Engineer: What stands out on this target is a tyrosine on a helix, an aromatic side chain with acidic residues nearby and two neighbouring phenylalanines on a strand. The target is the tail fiber assembly protein from Escherichia coli, and the binder is a nanobody. Here are the two starting sequences.

Target: MQKYIFSADKNAFFPVELKIAYQESGEWPDDGIEIDDTVAAEFMKEAPEGKYRGVIDGMPAWIDIPPPTHEEQIAAAMRNKLLQP

Starting binder: QVQLVESGGGLVQAGGSLRLSCAASGSTSSIAVVGWYRQAPGKERELVAAIFSRSGKTYYADSVKGRFTISRDNAKNTVYLQMNSLKPEDTAVYYCAAHVPRSGYLYWGQGTQVTVSS

Co-folded model of the target and the binder:
């Protein structure tokens, strides 16, 4: 399994084998932490239904997508009405 | 979700030149960097050159610096590796790879053989 670092600020994973190229370009994340291979494998896959990948305590985490609020439902209905022929 | 196809490999005499192409398709706007790797039989693969999508900055391994040039054509979603002054030591399978930081994946092409005869 390839070793990775995780950047909480970018919510992104970077393979260590690209570190030298990224460092020379100045694009290696300043806040990167090494993560276990099992953690990388879990959170690099497609998010489970109803969830998105976010960050908790500097680590990747699956976070529930909240259901739309009443205001958001009204706004979506207004947009749909404007798009109907 | 990114597909890469290499081309341009072959047999060339020492001192000769080849140009490799890496055509990208799919979700190409998510790619932060495209790199060329090579792997000779019995050796670990090595990163020989890379080009960053936004900055255009390049990286070269010391073994190829001054002989290889990486470039890109955004209209064709294609990255090129111009290999000049080739040596037998450059003989390897060359792979392009694209890194998408958001997914974390390094997507790989199929490889193209480069053979440099003395």
């Amino acid at each position: 399994m390839q070793k990775y670092i995780f950047s909480a600020d970018k919510n992104a994973f970077f393979p260590v084998e690209l570190k030298i190229a990224y460092q020379e370009s100045g694009e290696w994340p300043d806040d990167g932490i090494e993560i276990d291979d099992t953690v990388a494998a879990e959170f690099m896959k497609e998010a489970p239904e109803g969830k998105y990948r976010g960050v908790i305590d500097g680590m990747p985490a699956w976070i529930d997508i909240p259901p739309p609020t009443h205001e958001e439902q009204i706004a979506a209905a207004m947009r749909n009405k404007l798009l109907q022929p | 979700q990114v597909q890469l196809v290499e081309s341009g490999g072959g047999l060339v005499q020492a001192g000769g030149s080849l140009r490799l192409s890496c055509a990208a398709s799919g979700s190409t706007s998510s790619i932060a960097v495209v790199g060329w790797y090579r792997q000779a039989p019995g050796k670990e693969r090595e990163l020989v050159a890379a080009i960053f999508s936004r900055s255009g900055k390049t990286y070269y391994a010391d073994s190829v610096k001054g002989r290889f040039t990486i470039s890109r054509d955004n209209a064709k979603n294609t990255v090129y590796l111009q290999m000049n002054s080739l040596k037998p030591e450059d003989t390897a399978v060359y792979y392009c790879a694209a890194h998408v930081p958001r997914s974390g994946y390094l997507y790989w092409g199929q490889g193209t053989q480069v053979t440099v005869s003395s």

What should I keep in mind as we change the binder?

Analyst: Every structure and every binding result we discuss is computed by a model; nothing has been measured, and whether any of these designs really binds is unknown. Numbering simply counts along each chain, not by an antibody scheme.

The tyrosine is target Tyr22. In the starting model, binder Phe52 in CDR2 lies against it, along with target Ala21, Ser25 and Glu27. Binder His99 in CDR3 reaches Tyr22 too, and its side chain hydrogen-bonds to the backbone of target Phe13. Binder Pro101 pairs backbone to backbone with Phe13. Target Glu17 and Glu24 add negative charge nearby.

Engineer: Start in CDR2, with Tyr59 to Lys. How does that mutant compare with the starting design?

Analyst: Its predicted affinity increases, so Lys59 enters the parent sequence. The old tyrosine rests on target Ile20, Ala21 and Glu24. The lysine gives up Ile20, keeps Ala21 and forms a salt bridge with Glu24. A likely reason is charge: a positive side chain suits an acidic neighbour better than a neutral ring does.

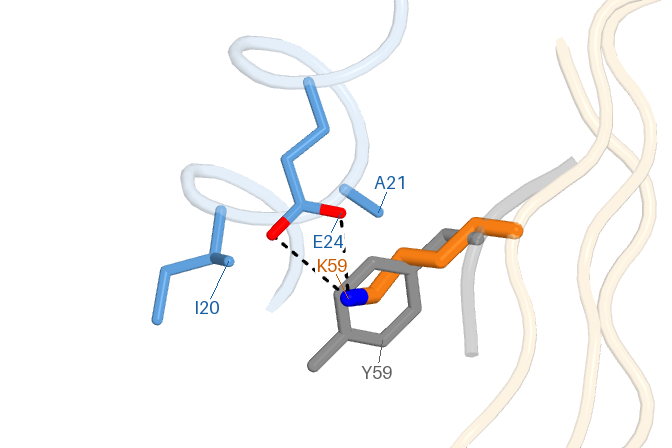
Close-up of Tyr59 to Lys, with the old side chain gray, the new one orange and target residues Ile20, Ala21 and Glu24 blue. These views use one predicted model apiece and draw its polar contacts as dashes; the description keeps to bonds found in a majority of the models.

Engineer: Next is a double mutant: Ala50 to Leu in CDR2 and Tyr105 to Pro in CDR3.

Analyst: Together they are expected to make a stronger binder, and both join the parent sequence. Ala50 has no steady contact with the target, while Leu50 packs against target Leu18. Tyr105 lies on target Met44 and hydrogen-bonds to its backbone; Pro105 keeps the packing but loses that bond. The new greasy contact at Leu18 may help, but the mutations come as a pair, so neither can claim the gain.

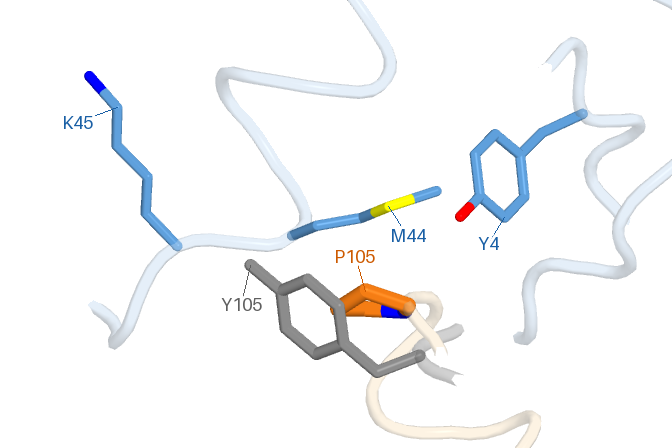
Close-up of Tyr105 to Pro, with target residues Tyr4, Met44 and Lys45.

Engineer: Now two CDR3 mutations at once, His99 to Asn and Arg102 to Asn. What happens?

Analyst: Predicted affinity falls sharply, and the model no longer places the binder with any confidence. The parent sequence stays as it was. In it, His99 bonds to the Phe13 backbone and to Tyr22, and packs on target Phe14, Pro15 and Tyr22. Arg102 uses its side chain to reach the backbone of target Lys10 and lies on Asn11, while its own backbone bonds to target Arg53. Asparagine is smaller than either residue and has no ring to replace histidine's, which may be part of the trouble. This double mutant can't say which loss matters more.

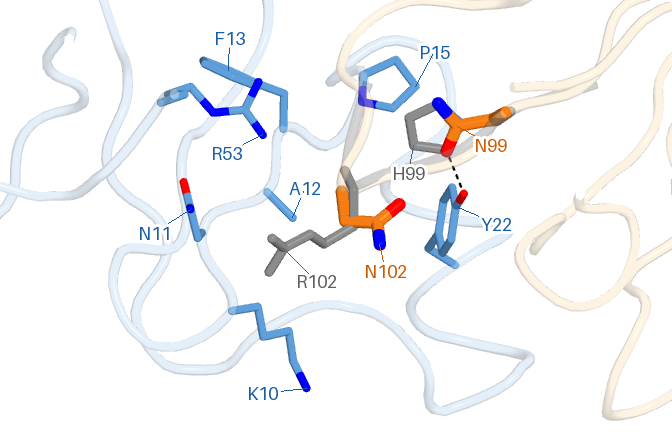
Close-up of His99 to Asn and Arg102 to Asn, with target residues Lys10, Asn11, Ala12, Phe13, Pro15, Tyr22 and Arg53.

Engineer: Arg102 comes up again, this time as Arg102 to Gln, together with Lys59 to Asn in CDR2.

Analyst: This mutant's predicted affinity is about level with the parent sequence, which is kept. Asn59 still touches target Ala21 and gains a hydrogen bond to Glu24. Gln102 loses the side-chain contacts with Lys10 and Asn11, yet the backbone bond to Arg53 survives. One possible reading is that the new polar contact at Glu24 offsets what position 102 gives up, though the pair hides each mutation's own effect.

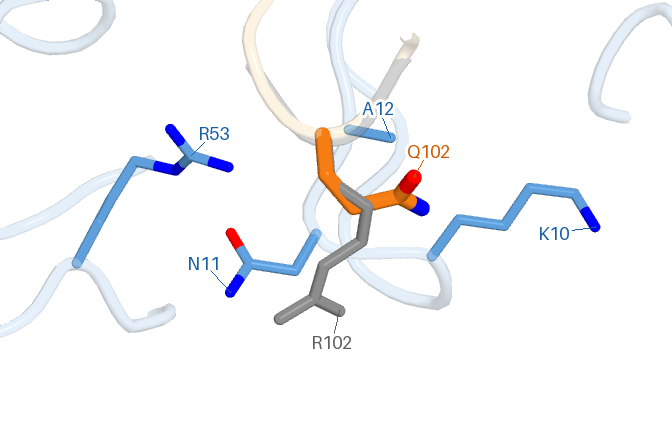
Close-up of Arg102 to Gln, with target residues Lys10, Asn11, Ala12 and Arg53.

Engineer: What about Ser55 to Lys, in CDR2?

Analyst: It is a near tie in the predictions, so the parent sequence stands. Ser55 only grazes target Ser25 and Glu27, and Lys55 does no more. Around it, binder Arg54 comes to rest on Glu27, while binder Lys57 drops its bond to the Glu24 backbone. The positive charge suits this acidic area in principle, but here it finds no firm partner, which may be why little changes.

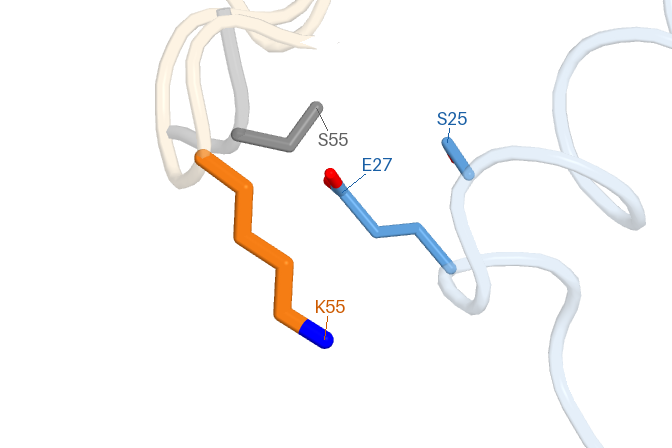
Close-up of Ser55 to Lys, with target residues Ser25 and Glu27.

Engineer: Back to CDR3, then, with Pro101 to Tyr.

Analyst: This one is expected to be a much weaker binder, with no reliable placement on the target, and the mutation is dropped. Pro101 packs on target Phe14, and its backbone pairs with that of Phe13. Tyrosine is bulkier and lacks proline's rigid ring, so the loop may no longer hold the shape this pairing needs.

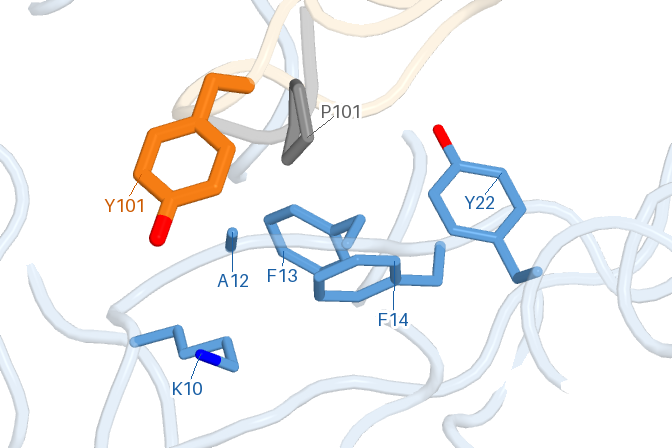
Close-up of Pro101 to Tyr, with target residues Lys10, Ala12, Phe13, Phe14 and Tyr22.

Engineer: And Pro101 to Leu, which is greasy but not aromatic?

Analyst: Predicted affinity again drops by a large margin, and the confident pose disappears. The parent sequence keeps Pro101. Leucine is hydrophobic enough to sit beside Phe14, so greasiness alone does not seem to be what this position needs. The stiffness of proline remains a plausible explanation.

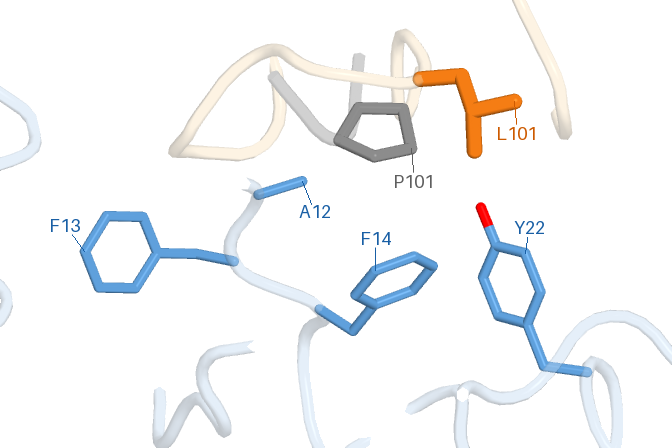
Close-up of Pro101 to Leu, with target residues Ala12, Phe13, Phe14 and Tyr22.

Engineer: Does Pro101 to Met, with its longer and more flexible side chain, behave differently?

Analyst: No, the methionine mutant is also predicted to bind far more weakly, again without a trustworthy pose, and it is not carried forward. The same contacts with Phe13 and Phe14 are at stake. Tyrosine, leucine and methionine differ in shape, but all lack the proline ring, and that shared loss fits all three results.

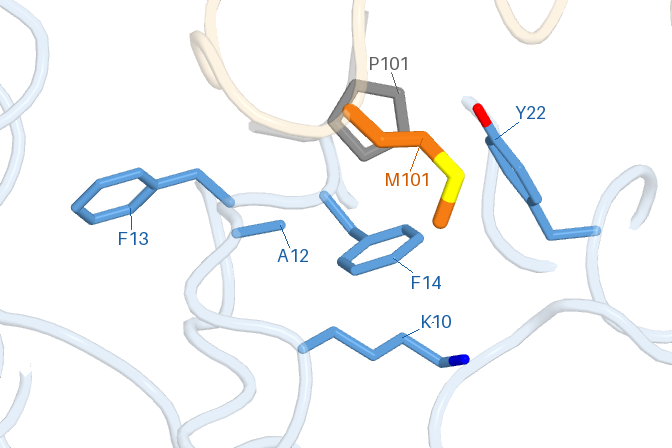
Close-up of Pro101 to Met, with target residues Lys10, Ala12, Phe13, Phe14 and Tyr22.

Engineer: Let's turn to the CDR2 aromatic, with Phe52 to Glu.

Analyst: A large loss of predicted affinity follows, so Phe52 stays. In the parent sequence it covers target Ala21, Tyr22 and Ser25. Glu52 keeps only a hydrogen bond to Ser25. Elsewhere binder Leu50 reaches Ala21, His99 reaches Leu18 and Arg54 forms a salt bridge with Glu27, but these gains evidently don't make up the difference. The likely cause is the loss of a broad hydrophobic surface over Ala21 and Tyr22.

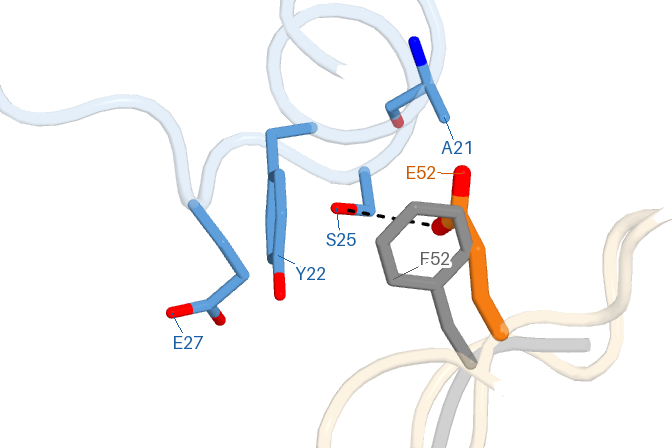
Close-up of Phe52 to Glu, with target residues Ala21, Tyr22, Ser25 and Glu27.

Engineer: Would a neutral polar residue do there? The next mutant has Phe52 to Gln, plus Ser103 to Ile in CDR3.

Analyst: It is expected to be a far weaker binder as well, and neither mutation is kept. Gln52 bonds to Ser25 and to the backbone of Ala21, and still packs on Ser25, but its packing on Tyr22 is gone. Ile103 makes the same faint contacts as Ser103, near target Phe13, Met44 and Arg53. Lost aromatic packing would account for both the glutamate and glutamine results, although Ile103 can't be cleared of a part in this one.

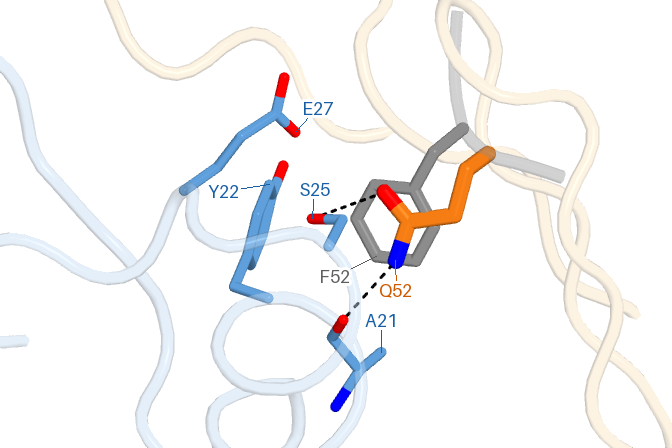
Close-up of Phe52 to Gln, with target residues Ala21, Tyr22, Ser25 and Glu27.

Engineer: Try reversing a charge in CDR2, Lys57 to Asp.

Analyst: Predicted affinity hardly moves, and the parent sequence is retained. Lys57 bonds to the Glu24 backbone and lies on Ser25, whereas Asp57 merely skims both residues. Binder Lys59 also loses its packing on Ala21, while binder Ser55 gains a hydrogen bond to Ser25. An acidic side chain near Glu24 looks unfavorable on paper, so the contacts only partly explain the tie; the new Ser55 bond may compensate.

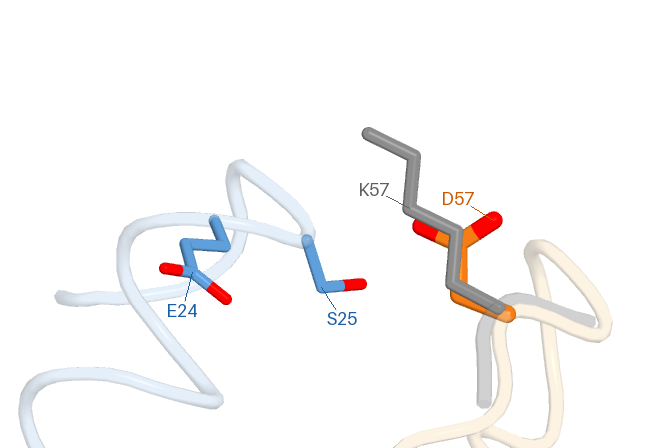
Close-up of Lys57 to Asp, with target residues Glu24 and Ser25.

Engineer: In CDR1, how does Ala32 to Met do?

Analyst: It is predicted to bind less well than the parent sequence, so Ala32 remains. Both the alanine and the methionine pack on target Tyr22, and the listed contacts don't explain the drop. Crowding by the larger side chain is one possibility, but no more than that.

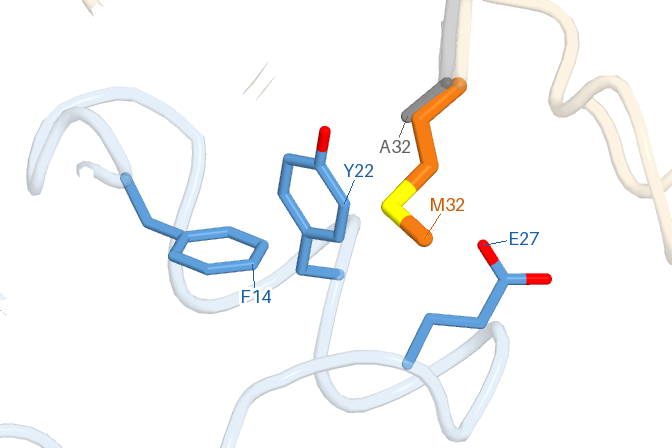
Close-up of Ala32 to Met, with target residues Phe14, Tyr22 and Glu27.

Engineer: Gly104 to Ser is a small change in CDR3. Does it matter?

Analyst: Very much, according to the model: predicted affinity collapses and the binding pose is no longer confident. Gly104 is kept. It only brushes target Tyr4, Phe13 and Met44, so lost contacts are a poor explanation. Glycine has no side chain and allows backbone shapes that other residues resist, so the loop itself may be what suffers.

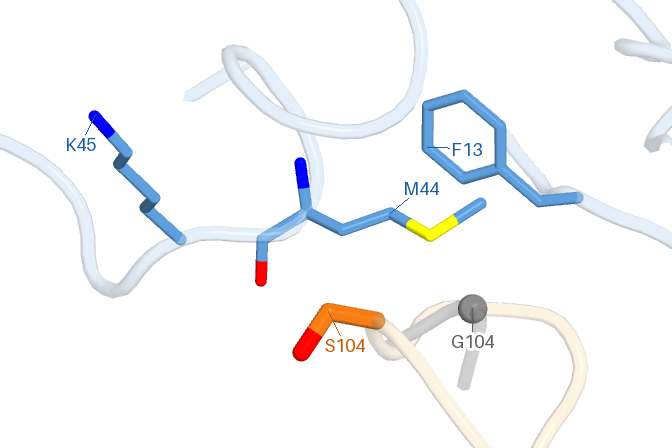
Close-up of Gly104 to Ser, with the variant laid onto the earlier design's pose and target residues Phe13, Met44 and Lys45.

Engineer: Here is another pair in CDR2: Phe52 to Trp, a larger aromatic, and Arg54 to Phe.

Analyst: The double mutant is expected to be a weaker binder, though without the collapse seen with glutamate or glutamine at 52. The parent sequence is unchanged. Trp52 keeps Ala21, Tyr22 and Ser25, and adds packing on Glu27 and a hydrogen bond to Ser25. Phe54 loses the light touch Arg54 had on Glu27, and binder Ala32 comes off Tyr22. Swapping a positive charge for a greasy ring beside an acidic residue may hurt, but so may the bulk of tryptophan; the pair leaves this open.

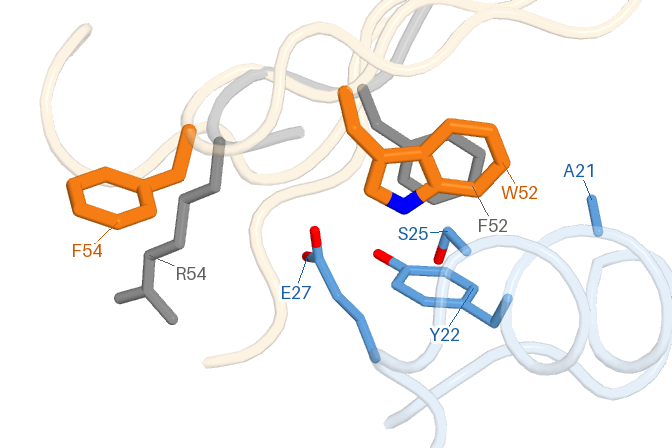
Close-up of Phe52 to Trp and Arg54 to Phe, with target residues Ala21, Tyr22, Ser25 and Glu27.

Engineer: Position 103 returns on its own, as Ser103 to Val.

Analyst: Predicted affinity increases, and Val103 joins the parent sequence. The contacts barely register the change: serine and valine both lightly touch target Phe13, Met44 and Arg53. A hydrophobic side chain may simply be more at home near Phe13 and Met44 than a polar one, but the contacts alone don't demonstrate it.

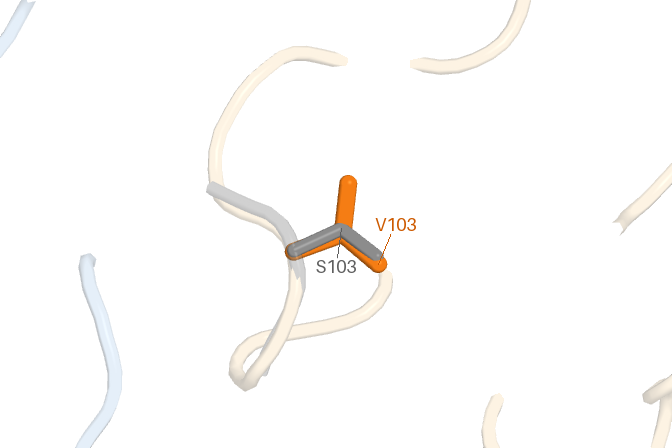
Close-up of Ser103 to Val, where no target residue is close enough to be drawn.

Engineer: Does Ser55 to Lys look any different now that Val103 is in place?

Analyst: The outcome is again roughly even with the parent sequence, so Ser55 stays. This time Lys55 does find a partner, hydrogen-bonding to the backbone of Ser25. One extra polar bond at the edge of the site seems to add little to the prediction.

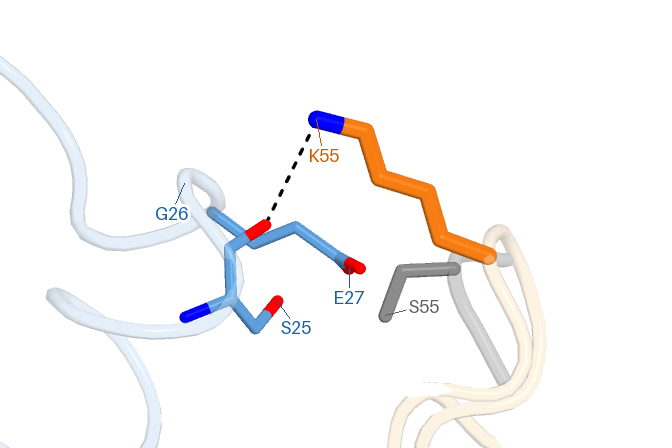
Close-up of Ser55 to Lys in the later parent sequence, with target residues Ser25, Gly26 and Glu27.

Engineer: Which sequence is the overall best, and how does it differ from the start?

Analyst: It is the parent sequence carrying Leu50, Lys59, Val103 and Pro105. It is predicted to bind far more strongly than the starting design, with a confidently modelled interface.

Best design: QVQLVESGGGLVQAGGSLRLSCAASGSTSSIAVVGWYRQAPGKERELVALIFSRSGKTKYADSVKGRFTISRDNAKNTVYLQMNSLKPEDTAVYYCAAHVPRVGPLYWGQGTQVTVSS

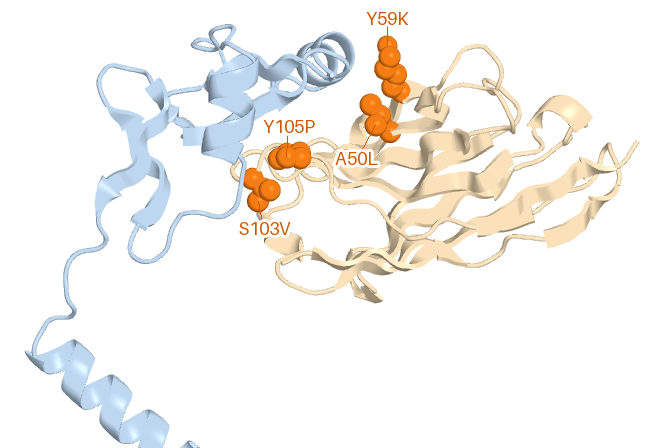
The whole final complex, with the target pale blue, the binder pale orange and the side chains that differ from the start shown as orange spheres.

Engineer: So what does this target want from a binder?

Analyst: The predictions favor a greasy, aromatic center with positive charge beside it. At 52, keep phenylalanine over Ala21 and Tyr22: polar replacements fare far worse, and tryptophan is weaker in the one pair that tests it. Keep small Ala32 next to Tyr22.

In CDR3, hold on to Pro101, since all three replacements are predicted to fail badly, and to Gly104, where even serine does. His99 is best left alone for its contacts with Phe13 and Tyr22, though it was changed only alongside Arg102. Arg102 itself may tolerate glutamine, judging from another pair. At 103, valine is favored over serine.

Near Glu24, lysine at 59 beats tyrosine, and asparagine may serve too. Leu50 against Leu18 and Pro105 on Met44 are favored as a pair, with their separate shares unknown. Positions 55 and 57 look forgiving, so they offer room for change but little expected gain. Above all, avoid polar residues at 52 and anything that disturbs the CDR3 loop at 101 or 104.